Q: The target is a DUF3299 domain-containing protein: MTISRRQALTLCAALAAGHAVPSLAAGPRTIGWDDLIPKAWNPWAEFSSGGVNLKTLSDEDPRARAALQRLRKIWDEAPVVTSLDGTVVRLPGYVVPLEQTAQGMRELLLVPHFGACIHTPPPPANQVVHVVLERPNKSLGTMDTIWVTGRLSAAHAVSTHAASGYRLAGTNVERYAAPRG

The starting minibinder is: MRLLYTEVVKEPDFDEERWQNVYFEYYDNGIYVVYDDDYEPIGAYRYDEDGNPVLVGFYERRKR

Modelled complex:
Amino acid sequence: MTISRRQALTLCAALAAGHAVPSLAAGPRTIGWDDLIPKAWNPWAEFSSGGVNLKTLSDEDPRARAALQRLRKIWDEAPVVTSLDGTVVRLPGYVVPLEQTAQGMRELLLVPHFGACIHTPPPPANQVVHVVLERPNKSLGTMDTIWVTGRLSAAHAVSTHAASGYRLAGTNVERYAAPRG
Amino acid sequence: MRLLYTEVVKEPDFDEERWQNVYFEYYDNGIYVVYDDDYEPIGAYRYDEDGNPVLVGFYERRKR
């Protein structure tokens, strides 16, 4: 019957894969939070030389306090992966609301960890995505886990909660179906 | 400082697509320490006068 179903699918996939053009793929690219970190970026480089005691739990040392302030600035200015600019992606994360309307949540921050921006300080800016939803969503709440699909832009911005290095024009939202366990 | 109590939060690891535990240890001086699933310390924090979390100590990010 359909002897070459594999071959027909392979030919379509091979043509698309032969040029490695992400925009040629019909669906969005699923990415993770590590994909948002430039490979050459090392925020720890100036702290690993022994000038600051990274093992200390005390903030009584003015040098440690100054080092932590410098780290906050480095994180707020964290660089982005510019090759992702303009790509259509699918990214999962926690919701931190920015704007609620009568029609639902329109703007939010997507973050990789529970409590980020709320119970722990904001992550580096390349780990904070400012999501603007095409359609407000009435069923989203703080710290809900969701997939957001849309066009990603390399766009550094500051909101009341955090600096963000990316903007995502969200066209679709799904509940994150965490692994069983 | 003296440990007062521990809180455990179960969260997805979005990149590994599995559940993981995050541990919070609260101390009598107002500092709390957050640990990853392997009980490796991530950072030490305090709430400031306005109730905002502030980093007061840190460890290098673990990669395995």

All structures and binding effects here are computed, not measured. What does Y59K do to the binder?

A: Predicted binding is about unchanged. The binder's loop tyrosine rests against target K55, whereas lysine only grazes target G50, G51 and V52. Binder F58 gains contact with target G51 and a backbone hydrogen bond to V52, which may compensate. The starting design remains the parent, the best design so far.

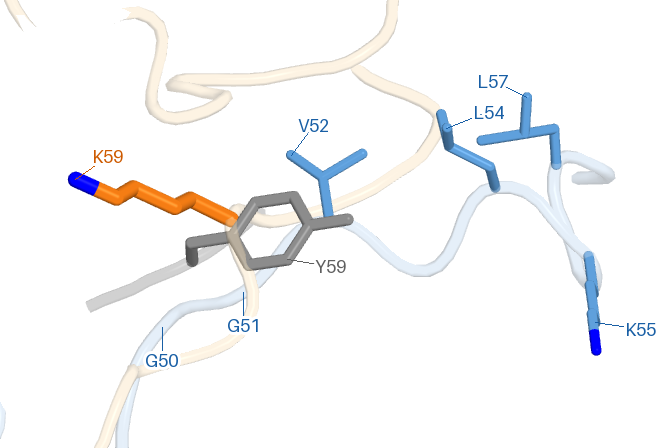
Y59K near target V52 and K55, with the old side chain gray, the new one orange and target residues blue. Each close-up shows one of several predicted models, with close polar atoms joined by dashes; the discussion ignores those that don't recur across predictions.

Q: What about K10R, in the first strand?

A: By the model, this mutant is about as likely to bind. Neither side chain holds a steady contact with the target, and the parent keeps lysine.

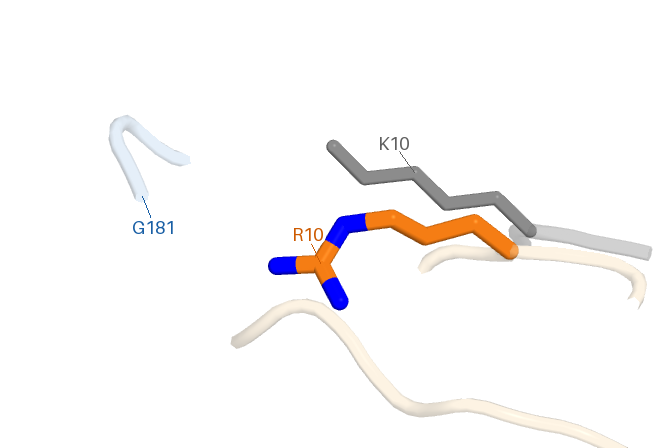
K10R, shown with target G181.

Q: And V56K, in the fifth strand?

A: It is expected to be a weaker binder, so valine stays. Valine lies against target D59, and lysine might seem a natural partner for that acid. However, the mutant cannot be placed reliably on the target, leaving no contacts to explain the loss.

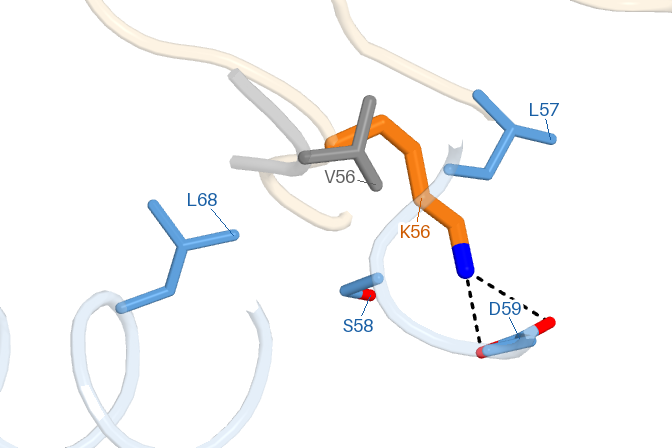
V56K beside target L57, S58, D59 and L68.

Q: How does P12W, in the first strand, fare?

A: A much stronger binder is expected. Proline touches only target Y176. Tryptophan spreads across target Y176, A178 and P179, with a hydrogen bond to Y176 and a backbone hydrogen bond to Y94, though binder F14 loses target P112. Replacing proline frees a backbone NH and allows broader packing, both plausible contributors. This mutant becomes the parent.

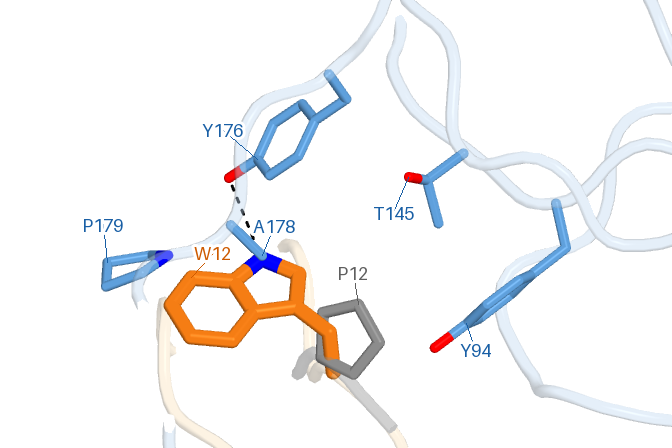
P12W with target Y94, Y176, A178 and P179.

Q: What if that position changes again, with W12I?

A: The model finds little difference, and tryptophan stays. Isoleucine loses the hydrogen bond to target Y176 but keeps the same packing partners and the backbone bond to target Y94. Those shared features probably matter more than the indole ring itself.

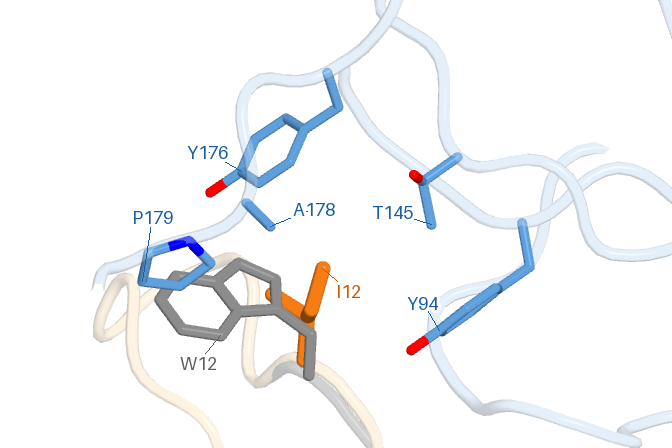
W12I with target Y94, Y176, A178 and P179.

Q: What comes of W19E, in the second strand?

A: The mutant is less likely to bind, by the model, and is dropped. Tryptophan lies on target A178 and G181 and hydrogen-bonds to the backbone of P179. Glutamate, lacking both the broad ring and its donor NH, makes no lasting contact. The binder also shifts, and its E11 stops packing against target Y94 and F114.

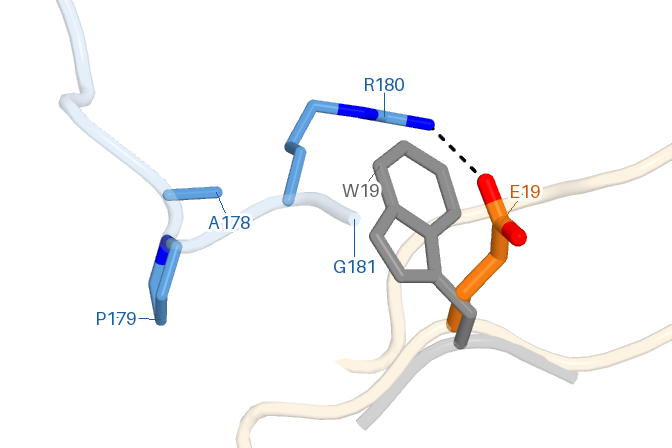
W19E beside target A178 through G181.

Q: Does F58I, in the fifth strand, change anything?

A: Expected binding stays level, so the parent stands. Phenylalanine sits among target W44, F47, L54, L68 and L71. Isoleucine gives up W44 and L54 but reaches target V52, suggesting that this hydrophobic patch accepts different nonpolar shapes.

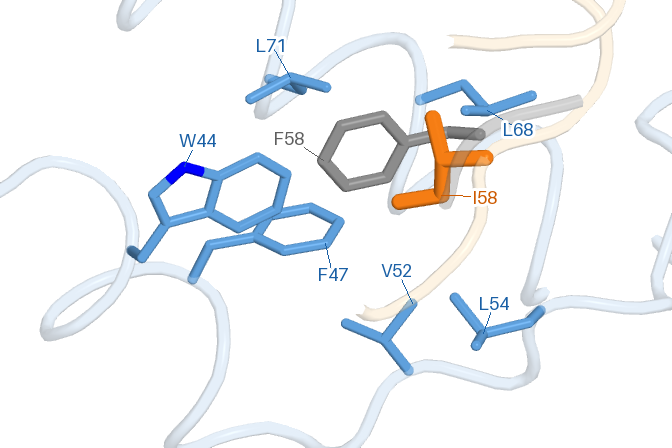
F58I among target W44, F47, V52, L54, L68 and L71.

Q: And the loop substitution E60K?

A: It is predicted to bind about as well, and is not kept. Glutamate merely brushes target S48, and lysine has no steady partner. Binder F58 gains contact with target G51, and binder R62 with target H113, without evident benefit.

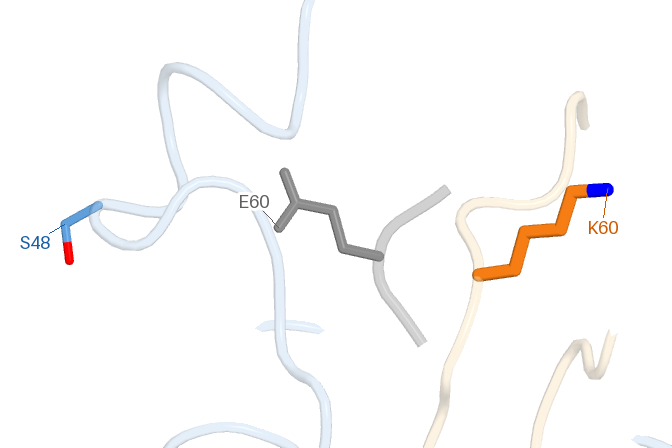
E60K near target S48.

Q: What happens with W12I+F58L?

A: The pair is about as likely to bind as the parent, by the model, and is set aside. Binder I12 again preserves the packing and the backbone bond to target Y94. Binder L58 retains only target L54 from the hydrophobic patch, a reduction apparently tolerated in this combination.

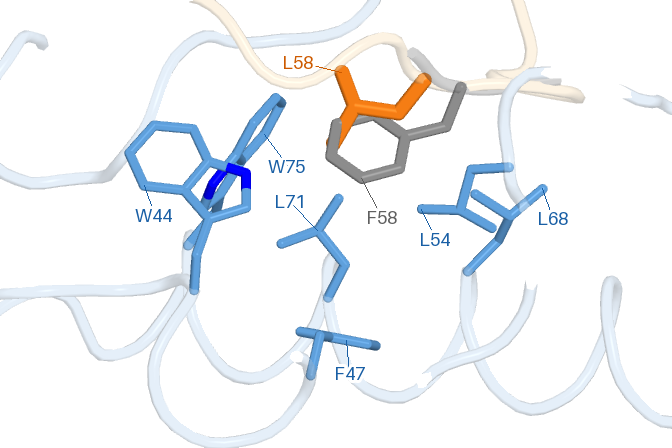
F58L among target W44, F47, L54, L68, L71 and W75.

Q: How about V56H?

A: Neither a stronger nor a weaker binder is expected, and valine stays. In this parent, valine only skims target S58 and L68, while histidine leans on target L57. The position evidently has room for some larger side chains.

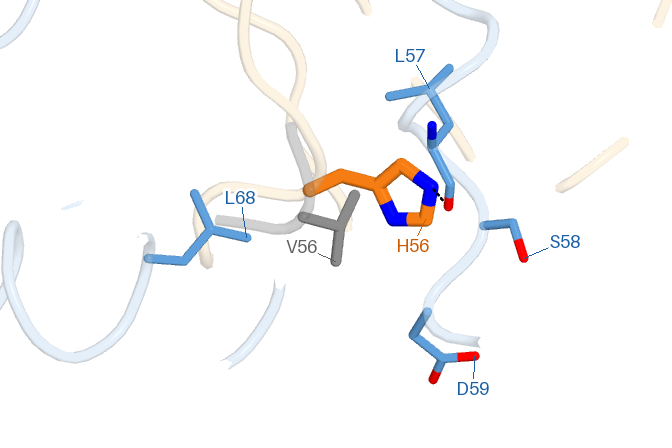
V56H beside target L57, S58, D59 and L68.

Q: What does P53V do in the fifth strand?

A: It makes binding less likely, by the model. Proline nestles against the target loop of I118, H119, T120 and P121. Valine misses I118, and binder Y45 loses target T120. New contacts elsewhere, including binder V33 and A44 with target L54, apparently do not compensate.

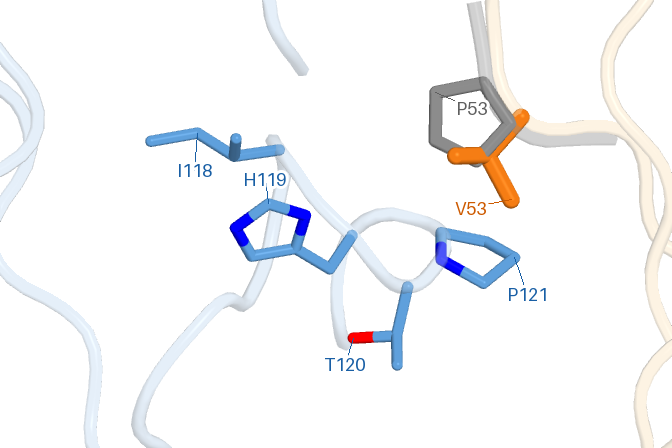
P53V against target I118 through P121.

Q: And P53A?

A: This too is expected to be a weaker binder. Alanine reaches only target T120 and P121. Both replacements lose target I118, suggesting that proline's compact, rigid ring fits this loop particularly well. The parent keeps it.

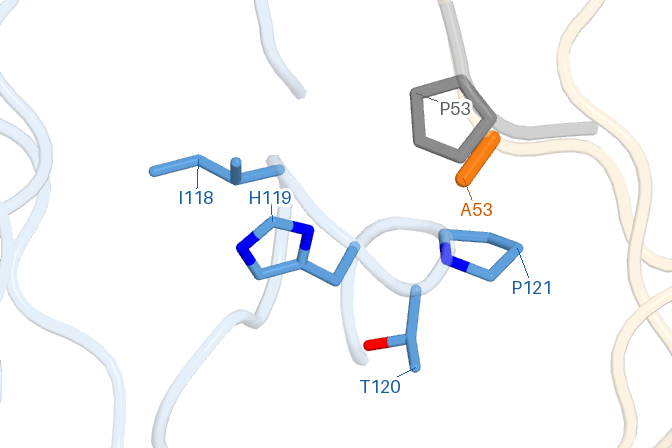
P53A against target I118 through P121.

Q: What follows from F14G, in the loop after the first strand?

A: The model makes binding far less likely, so phenylalanine stays. Its ring contacts target P92, G93, Y94, T145 and Y176, while the mutant has no dependable bound arrangement. Glycine probably removes an anchor and may also loosen the binder's loop.

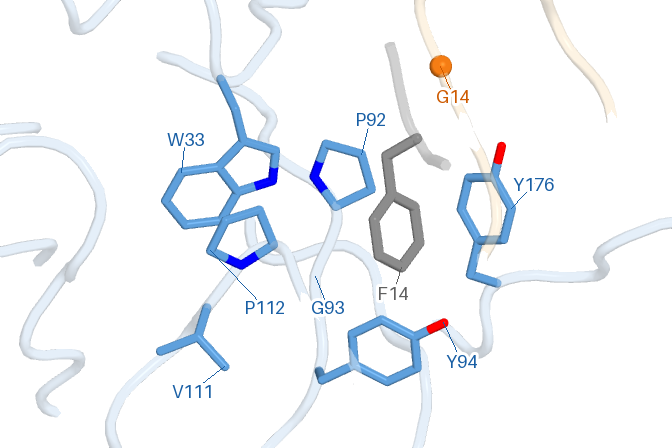
F14G laid onto the parent's pose, with target P92, G93, Y94 and Y176.

Q: How does G57A+E60K compare?

A: It is expected to be a stronger binder, and both substitutions enter the parent. In the fifth strand, glycine scarcely reaches target L57 and L68, whereas alanine settles against target K55 and L57. Binder F58 loses target L68 but gains a backbone hydrogen bond to target L54, and binder R62 engages target H113. Binder K60 has no steady contact. Since E60K alone changes little, alanine's added methyl group probably drives the gain, alone or together with the lysine.

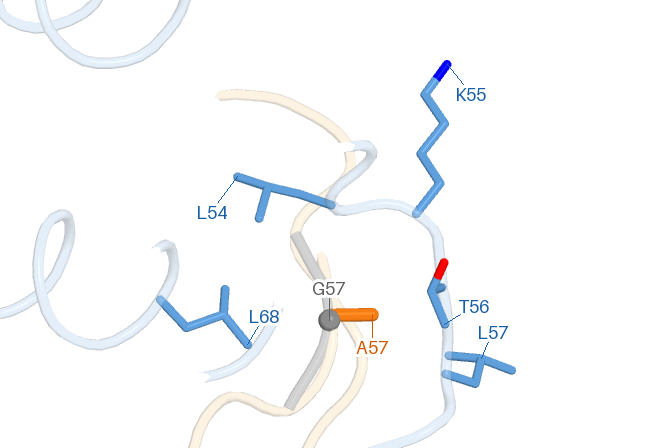
G57A beside target L54, K55 and L57.

Q: What about Y45W, in the fourth strand?

A: The prediction is a much weaker binder, and tyrosine stays. Tyrosine covers target T120 and P121, but tryptophan keeps only P121. Binder P53 loses target I118, and hydrogen bonds vanish from binder Y47 to target H119 and from binder F58 to target L54. The bulkier ring may disturb how the binder sits.

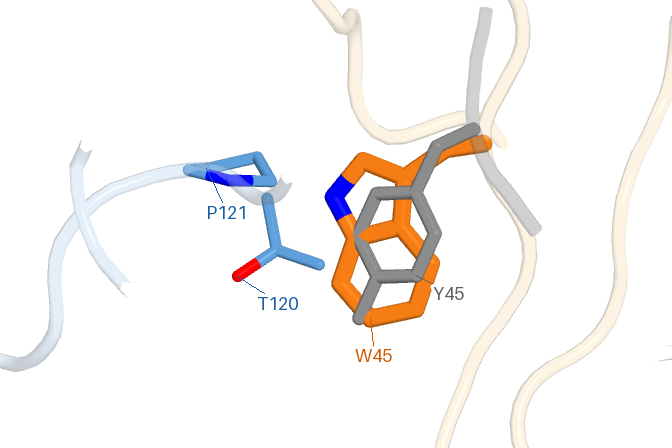
Y45W with target T120 and P121.

Q: What does F58I do in the current parent?

A: Here the mutant is more likely to bind, by the model, and becomes the parent. Isoleucine keeps target W44 and L54, including the backbone bond, and trades L71 for L68. Binder L55 reaches target W75, binder R61 hydrogen-bonds to the backbone of target F47, and binder K63 forms a salt bridge with target D34. The same substitution is neutral before G57A+E60K, so the neighbouring alanine may position the strand to suit isoleucine.

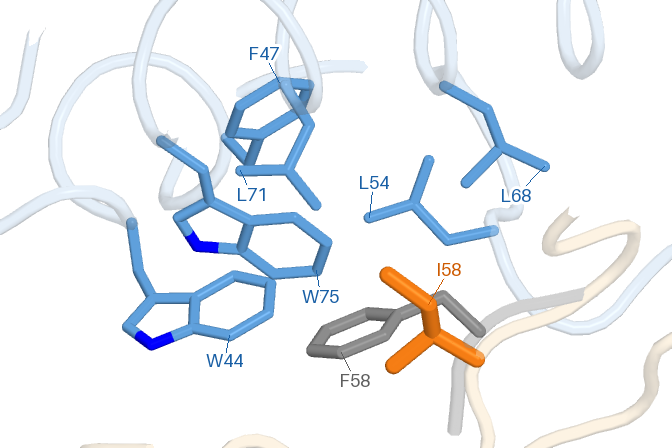
F58I among target W44, L54, L68, L71 and W75.

Q: And Y59G?

A: A weaker binder is expected, leaving the parent unchanged. Glycine gives up tyrosine's contact with target K55 and only brushes target G50 and V52. Binder A57 also loses target K55, binder L55 loses target W75, and binder V56 loses its backbone bond to target S58. Tyrosine may help seat the adjoining strand.

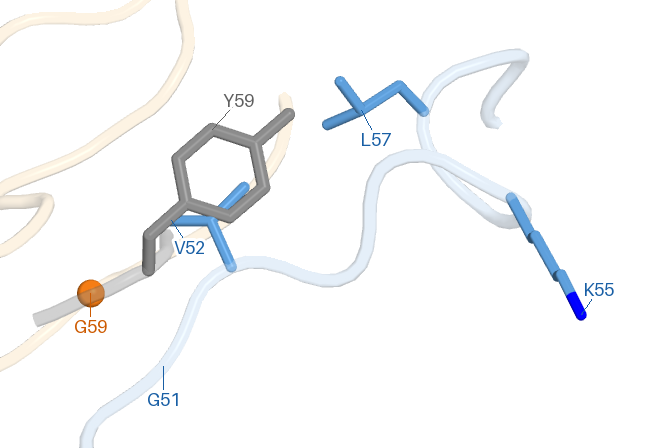
Y59G near target G51, V52, K55 and L57.

Q: How does Y59K fare on this parent?

A: It is far less likely to bind, by the model. Tyrosine's packing against target K55 disappears, and lysine finds no stable partner. Binder L55 and A57 lose the same contacts as with glycine, and binder I58 loses its backbone bond to target L54. Because the starting design tolerates Y59K, tyrosine's importance seems to depend on how the neighbouring strand sits.

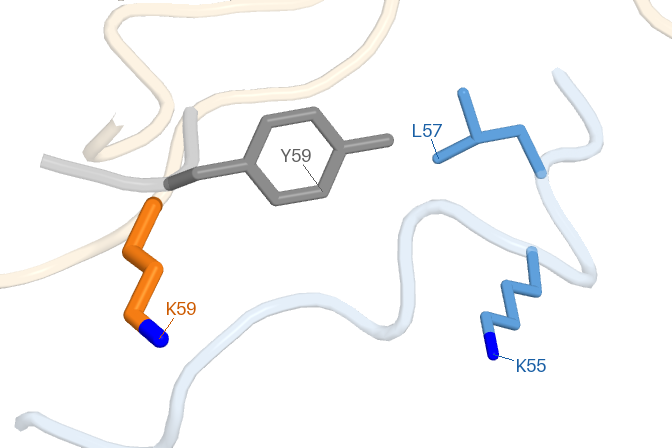
Y59K near target K55 and L57.

Q: Which design is best overall?

A: The one carrying P12W+G57A+F58I+E60K, which is expected to be a much stronger binder than the start and has a confidently predicted interface: MRLLYTEVVKEWDFDEERWQNVYFEYYDNGIYVVYDDDYEPIGAYRYDEDGNPVLVAIYKRRKR

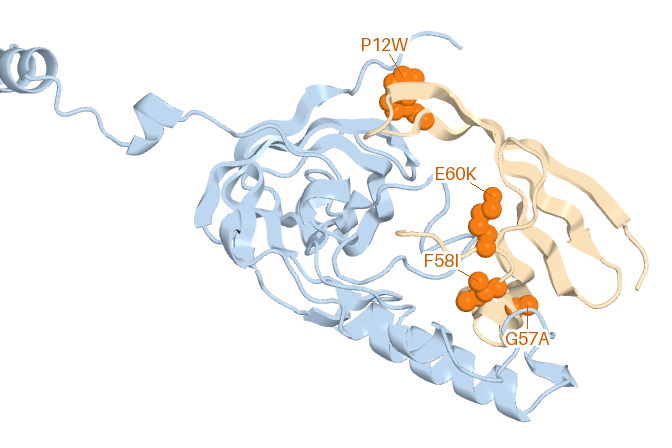
The final complex, with the target pale blue, the binder pale orange and side chains that differ from the start as orange spheres.

Q: What does this target want from a binder?

A: The predictions favor nonpolar packing supported by backbone hydrogen bonds. Around target Y94 and Y176 through G181, they favor tryptophan or isoleucine at binder position 12, with aromatic F14 and W19. Against target I118 through P121, they favor binder Y45 and P53. Along target L54 through L57 and the adjoining hydrophobic patch, they favor binder A57, I58 and Y59 together: a small side chain, a branched nonpolar one and an aromatic one. Binder positions 10 and 60 appear tolerant.

They disfavor proline at binder position 12, stripping the rings from 14 or 19, enlarging 45 to tryptophan, valine or alanine at 53, and lysine at 56. Once A57 and I58 are in place, they also favor leaving Y59 alone.